# Shaping a minibinder against an Ixodes ML domain protein

The target is a putative ML domain protein from Ixodes.

Target sequence: MNASLVFVVLLATVCAAQQEIKLRKCKDFGDHQLLKSLMITPCDSDPCTFERGESYNATFMAESPEDIEDMHVKLGVQSHTDSFKINMATWDSCHFVDVPCTVKAGETFRGNVKVPIHKAFSAGKLTVRIEVGPMMKKFACGEFDIVEL

Starting minibinder: PPPRSSAEARRELKELQEELEFLRRLLAQVRREGGGSSSDREEEEFLMRQIREVMRLIDMVRRMLQ

In silico complex, binder last:
């Protein structure tokens, strides 16, 4: 083995797979913006395949329509087979998540939330909903499908 | 300042109450099935923090509704 092969291997960066998610507007949510983007890490398929007992990072972009001093993020899960909606978590961004607590009108901001997949969830196809904004006036929302193994 | 809709506040309260019930059931299941590993303890702590936050939010919405 010569040094050139070793250098080629060392230059190959290994990054956790990321997936840009195609978002849908949220059904039965009312007037809202779509999230500007969503990335899931790790994810190397469409839809993303999640393993129960593991956690995944969701990184989103949103544009605030007004000054906000009390940003919240809400995560919901819905089964395709049971038509059952479960709200999994609500985070106050000021205390719990990597999301700005306050933003100015017109500001585009980034947030990151850790999404745990509980061991007791049934395997199958699920819809995930992410809502962003003041607690009682969420302004942005997006839905996407996942497969839980 | 524009008022928030009382209908939106009541809907949010109902959703928070459903979330609390879900989190409590999940915590009970984690405690029953947990083997005491560090990952089991981390999941329990996460759920306990989420329950506390949801309870705080419920109280806040209730105060807004009087």

Every structure and binding outcome here is a computed prediction, with no measured affinity behind it.

## Around target K74, M135 and M136

Trial 1 made the binder substitutions E8I, E12S and E53N. On helix 1, E8 grazed target M136, while E12 lay against it and formed a salt bridge with target K74. On helix 2, E53 sat near the like charge of target D92. Predicted binding was about unchanged, so the starting design remained the baseline, the best so far. The variant could not be placed reliably, leaving its contacts unknown.

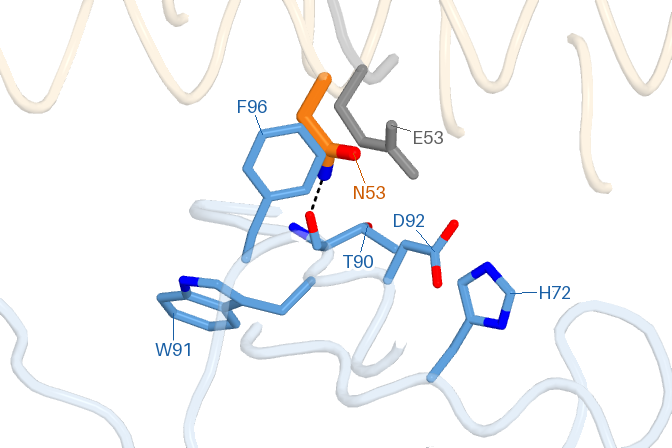
E53N near target W91, D92 and F96, with the old side chain gray, the new one orange and target residues blue. Throughout, dashed lines are the polar contacts of just the one model drawn; only those that persist from model to model count as bonds in the text.

Trial 2 combined E15P, E19M, L23I and V61P. E15 had formed salt bridges with target K74 and K85, and E19 had lain against target N87 and A89 while hydrogen bonding to T90. L23 brushed target M88, and V61 rested on target M136. The variant underperformed in silico and gave no dependable structure. Prolines probably disturbed both helices, though the loss of the glutamates may also have mattered.

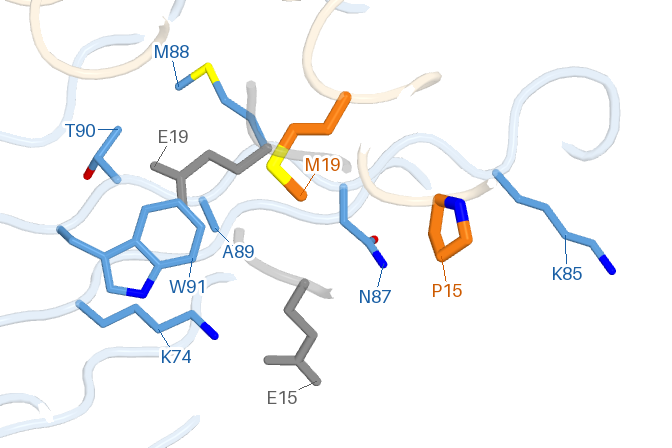
E19M and E15P beside target K74, K85, N87, A89 and T90.

Trial 3 introduced R4S, L16Q and M64I. R4, in the binder's opening loop, and M64 had both touched target M136, while L16 met target M135. The predicted effect was neutral, and the baseline stayed. The binding mode was uncertain, but these particular side chains seemed dispensable at this stage.

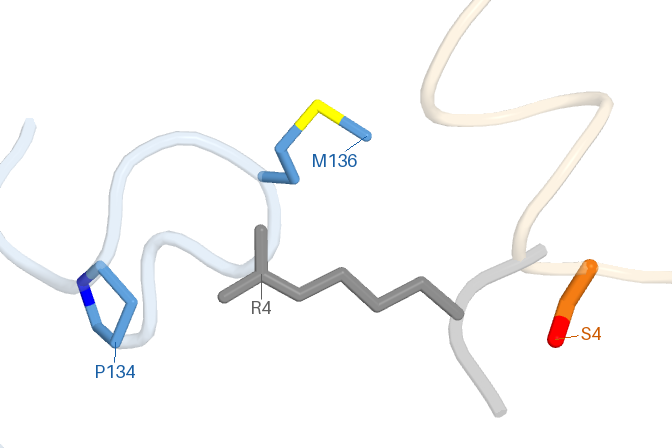
R4S near target P134 and M136, with the variant laid onto the earlier design's pose.

In trial 4, Q29Y replaced a glutamine touching target A120, and L57E replaced a leucine nestled against target H72, T90 and M135. The variant did about as well in silico and was not kept. Y29 made no lasting contact, and E57 retained only M135. Target K74 traded its salt bridges with binder E12 and E15 for one with E19, while binder F46 and Q50 gained packing on target A89 and T90, so gains may have offset losses.

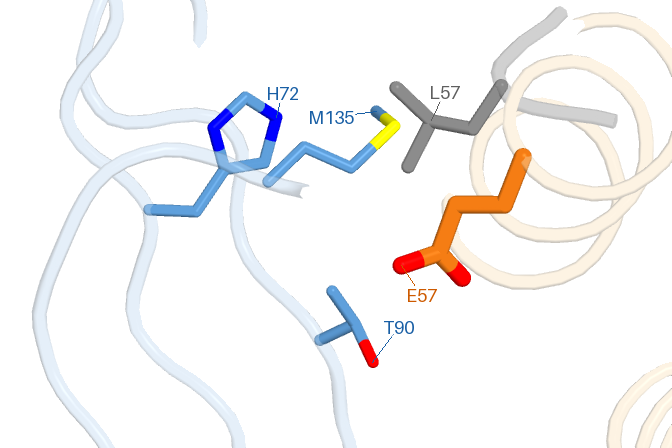
L57E among target H72, T90 and M135.

## The target surface around H118

Trial 5 paired E8Y, at the light contact with target M136, with E43D, shortening a helix 2 glutamate that lay against target H118 and hydrogen bonded to it. Predicted binding hardly moved, and the baseline stood. No trustworthy model emerged to show what either new residue did.

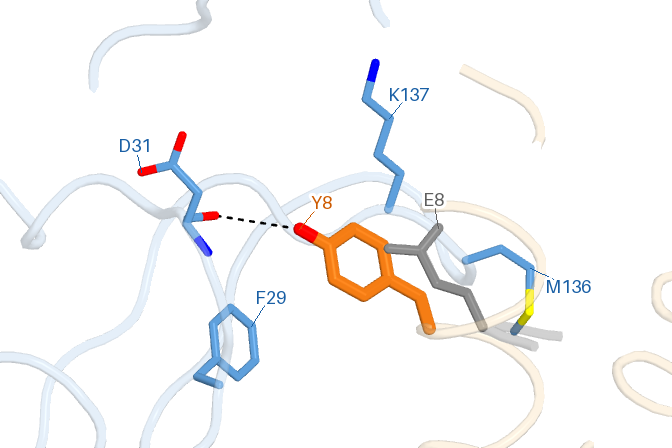
E8Y near target F29, D31, M136 and K137.

Trial 6 tried L23K and E43M, changing the leucine that skimmed target M88 and the same glutamate at target H118. This design was predicted to bind more tightly and became the baseline. K23 hydrogen bonded to the backbone of target M88, M43 spread across target P116, I117 and H118, and binder E42 gained links to target S55 and K114. A flexible nonpolar chain plausibly suits the proline and histidine rings better than an acid, while lysine can reach an exposed backbone carbonyl. Either substitution could have supplied the gain.

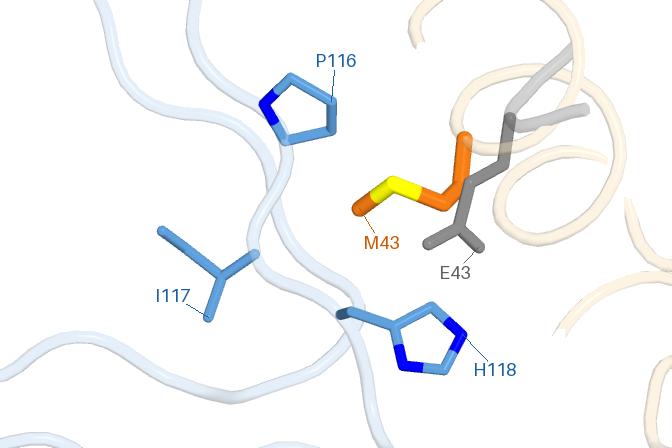
E43M against target P116, I117 and H118.

Trial 7 brought together E15D, F22Y and E53R. E15 had paired with target K74, F22 had rested against target I86 and F121, and E53 had hydrogen bonded to the backbone of target D92 despite their like charges. The predicted effect was negative, and the complex was poorly defined. Offering D92 an opposite charge was not enough for this combination, perhaps because aspartate fell short of K74 or the tyrosine hydroxyl met a nonpolar surface.

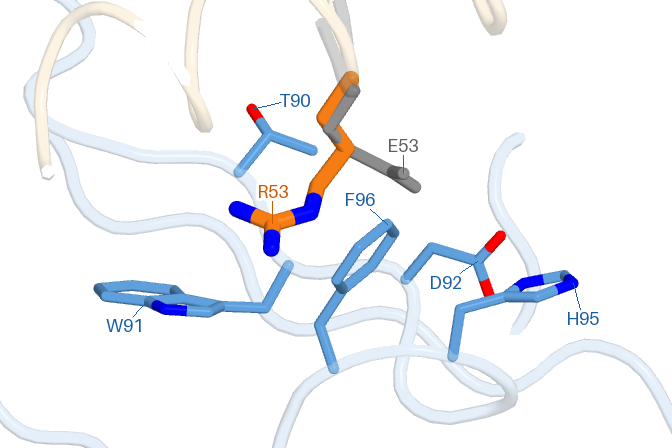
E53R near target W91, D92, H95 and F96.

Trial 8 made L26F, S39D and E42T. L26 had leaned on target H118, S39 had only grazed target G53 and K119, and E42 had a hydrogen bond to target S55 and a salt bridge to K114. The variant outperformed the baseline in silico and replaced it. F26 reached target A120 and F121, D39 settled against G53, and T42 met target P116. Binder F22 also gained target M88, and D40 hydrogen bonded to H118. Broader nonpolar packing probably outweighed the polar links given up with E42.

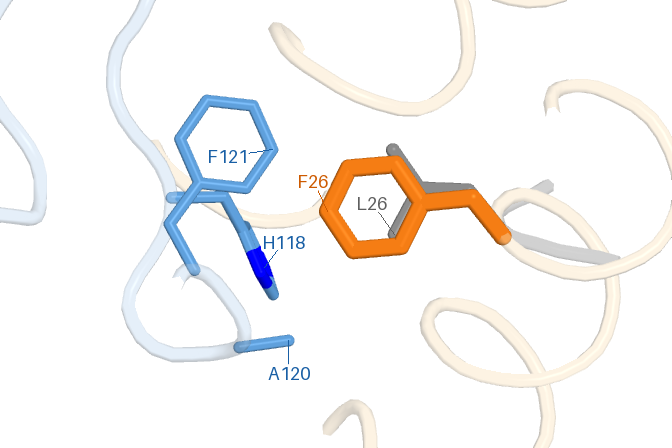
L26F beside target H118, A120 and F121.

## The target strand from I86 to W91

Trial 9 changed the face of helix 1 with E15H, E19Y and F22M. The old residues had supplied, respectively, the salt bridge to target K74, hydrogen bonds to the side chain and backbone of target T90, and packing against target I86 and M88. Binding was predicted to be much weaker. No reliable pose was found, but removing both acids and the neighboring ring may have left this helix poorly anchored.

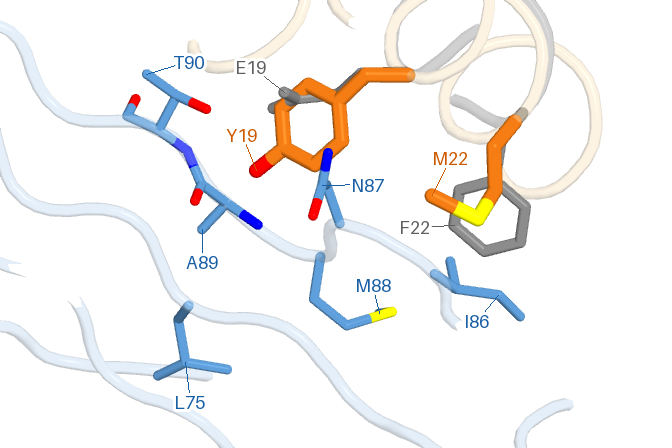
E19Y and F22M along target I86 to T90, with the variant laid onto the earlier design's pose.

Trial 10 comprised F22W, V30I and E53I. F22 lay on target I86 and M88, V30 touched target H118, and E53 still sat by target D92. The predicted effect was positive, and all three were carried forward. W22 kept the packing and added a hydrogen bond to the backbone of target N87, which binder K23 stopped bonding to. I30 stayed on H118, and I53 lay against target W91. Tryptophan probably suits a strand edge offering both nonpolar side chains and exposed backbone, while isoleucine swapped a likely repulsion for hydrophobic contact. Their separate contributions were not resolved.

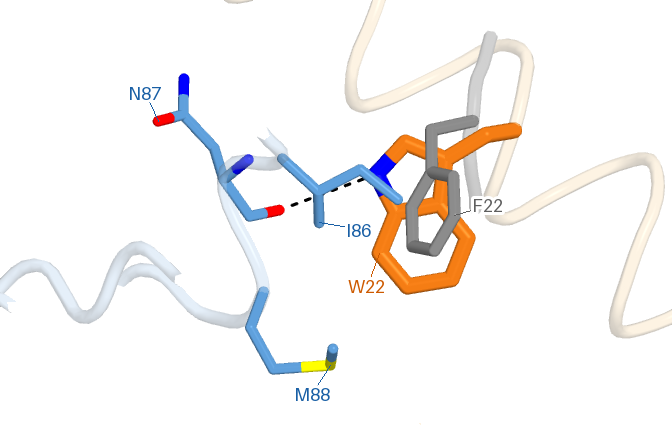
F22W against target I86, N87 and M88.

## The target's H118 to F121 loop and its neighbors

Trial 11 combined P1K, A9K, D39E and F46V. P1 and A9 had only skimmed target P134 and M136. D39 now touched target G53, hydrogen bonded to H118 and paired with K119, while F46 covered target V115 and P116. The variant underperformed badly in silico, with no well-defined placement. Shrinking F46 could have left a gap, and the longer acid may have fitted the loop poorly, but neither was tested alone.

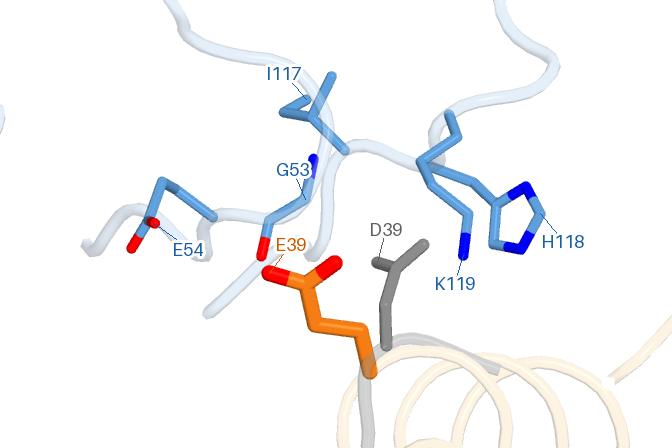
D39E near target G53, H118 and K119, with the variant laid onto the earlier design's pose.

In trial 12 the substitutions were A9V, F26Y and Q50E. A9 lay at the fringe of target M136, and F26 contacted target H118, A120 and F121. Q50 touched target A89 and hydrogen bonded to the T90 backbone. This design was predicted to bind far more weakly, and its pose was uncertain. Glutamate cannot normally donate a hydrogen bond as glutamine does, and the tyrosine hydroxyl may have been unwelcome near F121.

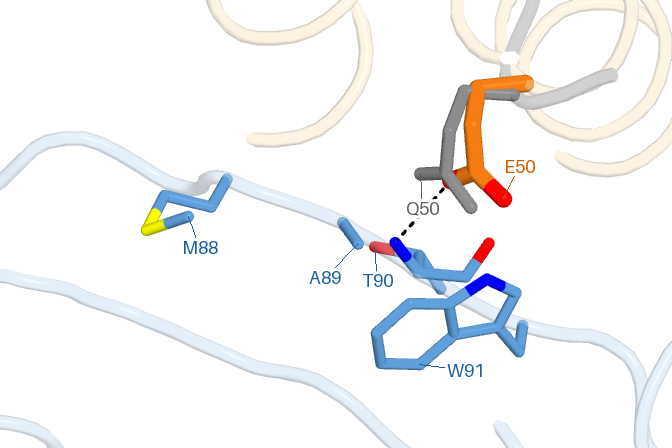
Q50E beside target A89, T90 and W91.

Trial 13 put F26Y, at the same loop contact, together with E15N and R56Q. E15 had been paired with target K74, and R56 had formed a salt bridge with target D92 while lying against H95. The predicted effect was strongly negative. Y26 hydrogen bonded to H118 and still touched it, but left A120 and F121. Neither N15 nor Q56 held a contact, and binder W22, I30 and M43 each lost an interaction. Tyrosine featured in both this setback and the preceding one, which suggests a preference for the plain ring, although the lost salt bridges could also explain this result.

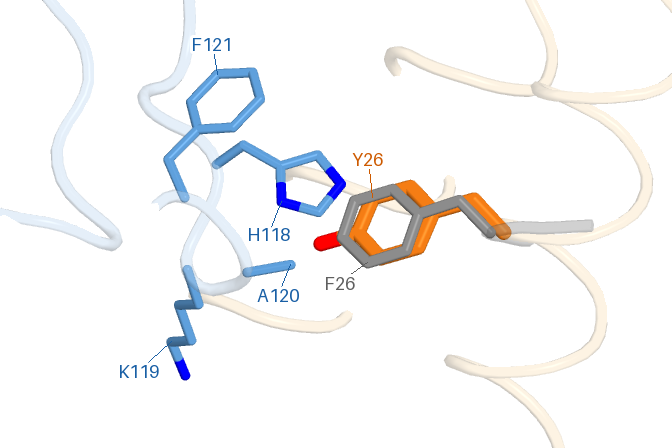
F26Y beside target H118, A120 and F121.

## From target T90 and F96 to M135, and back along the interface

Trial 14 made R24Q, V54L, I58V and M60E. R24, V54 and I58 had no persistent contact with the target, and M60 rested on target M135. The variant was predicted to bind more tightly and became the baseline. L54 reached target T90, E60 kept the M135 contact, and Q24 and V58 stayed clear of the target. Binder F46 and R52 gained target A89 and F96, respectively. The longer leucine may have seated helix 2 more snugly, though the contacts do not reveal whether the other substitutions helped.

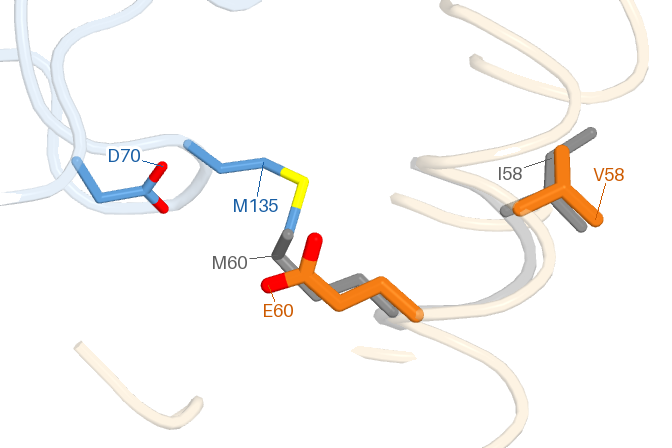
M60E and I58V, with target D70 and M135.

Trial 15 joined P1M to three reversions, W22F, F26L and D39S. P1 had brushed target P134, W22 had engaged target I86 to M88, and F26 had spanned target H118, A120 and F121. D39 had touched target G53 and hydrogen bonded to H118 and the K119 backbone. The design underperformed in silico. M1 lay against P134, and S39 kept G53 and a bond to K119, but F22 retained only I86 and L26 only H118. Binder E19 also lost its bond to the target T90 backbone. The smaller side chains apparently covered too little of the surface.

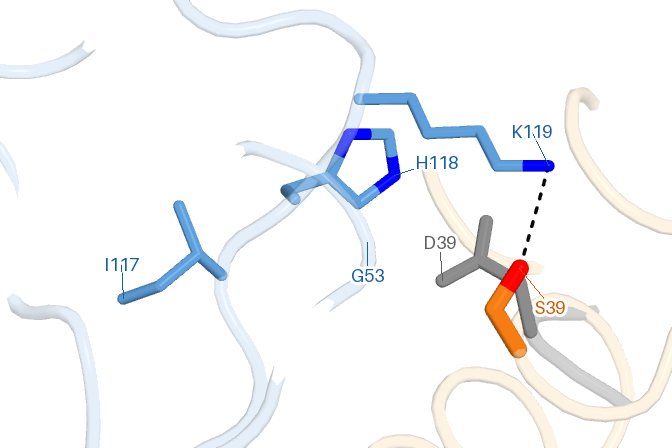
D39S near target G53, H118 and K119.

Trial 16 tested E19R, R56M and E60D. E19 had touched target N87 and hydrogen bonded to T90, R56 had lain against target H95, and E60 against target M135. Predicted binding fell sharply, and no dependable structure resulted. Arginine cannot accept hydrogen bonds as glutamate does, making position 19 a plausible cause, though not an isolated one.

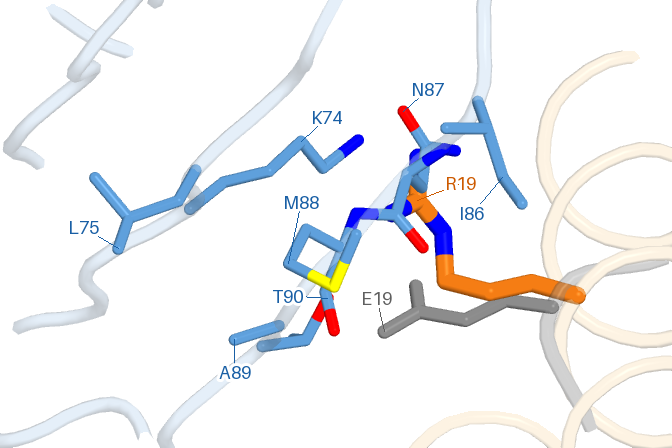
E19R near target K74, N87 and T90, with the variant laid onto the earlier design's pose.

Trial 17 made E8D, E12L, E19Q and I53V. E8 had touched target M136, and E12 both M135 and M136. E19 held its bonds to target T90, and I53 lay against target W91 and F96. The variant was predicted to bind much more weakly and could not be placed with confidence. Even glutamine may be an inadequate stand-in for the charged acceptor at 19, and valine may have reached the aromatic pair less well.

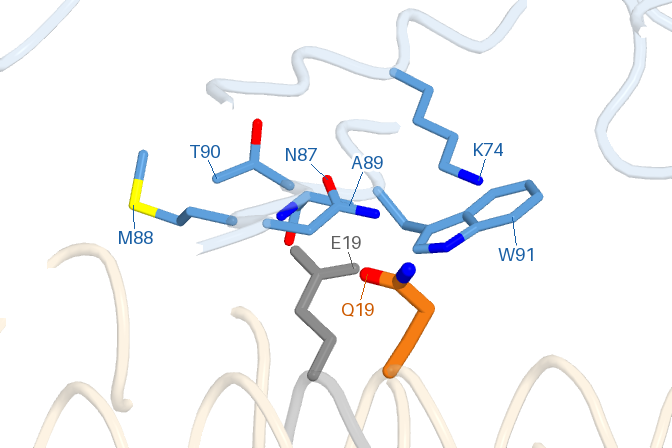
E19Q beside target K74, N87, A89 and T90.

## What this target wants from a binder

The best design came from trial 14 and included the substitutions from trials 6, 8 and 10. It far outperformed the starting design in silico, and its interface was predicted with confidence.

Final sequence: PPPRSSAEARRELKELQEELEWKQRFLAQIRREGGGSSDDRTMEEFLMRQIRILMRLVDEVRRMLQ

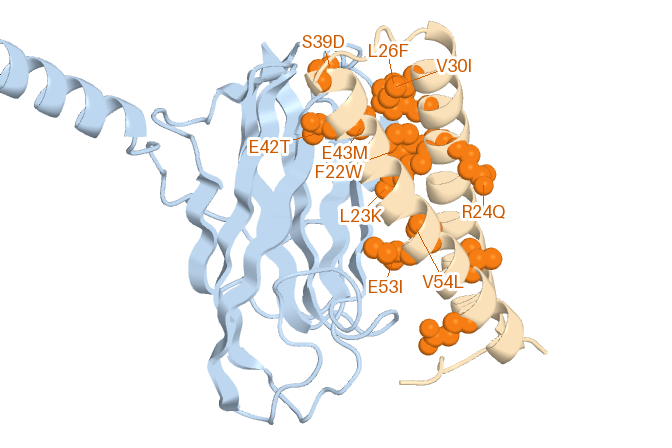
The final complex, with the target pale blue, the binder pale orange and side chains that differ from the start as orange spheres.

On binder helix 1, the predictions favor large aromatic side chains: W22 on target I86 and M88, and F26 on target H118, A120 and F121. They also favor backbone hydrogen bonds along the target's N87 to T90 stretch, from binder E19, W22 and K23, joined by Q50 on helix 2. E15 supplies a salt bridge to target K74.

On helix 2, they favor D39 and D40 hydrogen bonding at target H118, followed by largely nonpolar packing: T42, M43 and F46 around target P116, I53 on target W91 and F96, and L54 on target T90. Binder L57, V61 and M64 cover target M135 and M136, a region that tolerated several substitutions.

The predictions argue against replacing binder E15 or E19, since every variant that did so fared worse. They also disfavor tyrosine at 22 or 26, smaller side chains at 22, 26 or 46, an acid at 50 and proline within the helices. Because substitutions always came in groups, these preferences are inferred from combinations rather than established for single residues.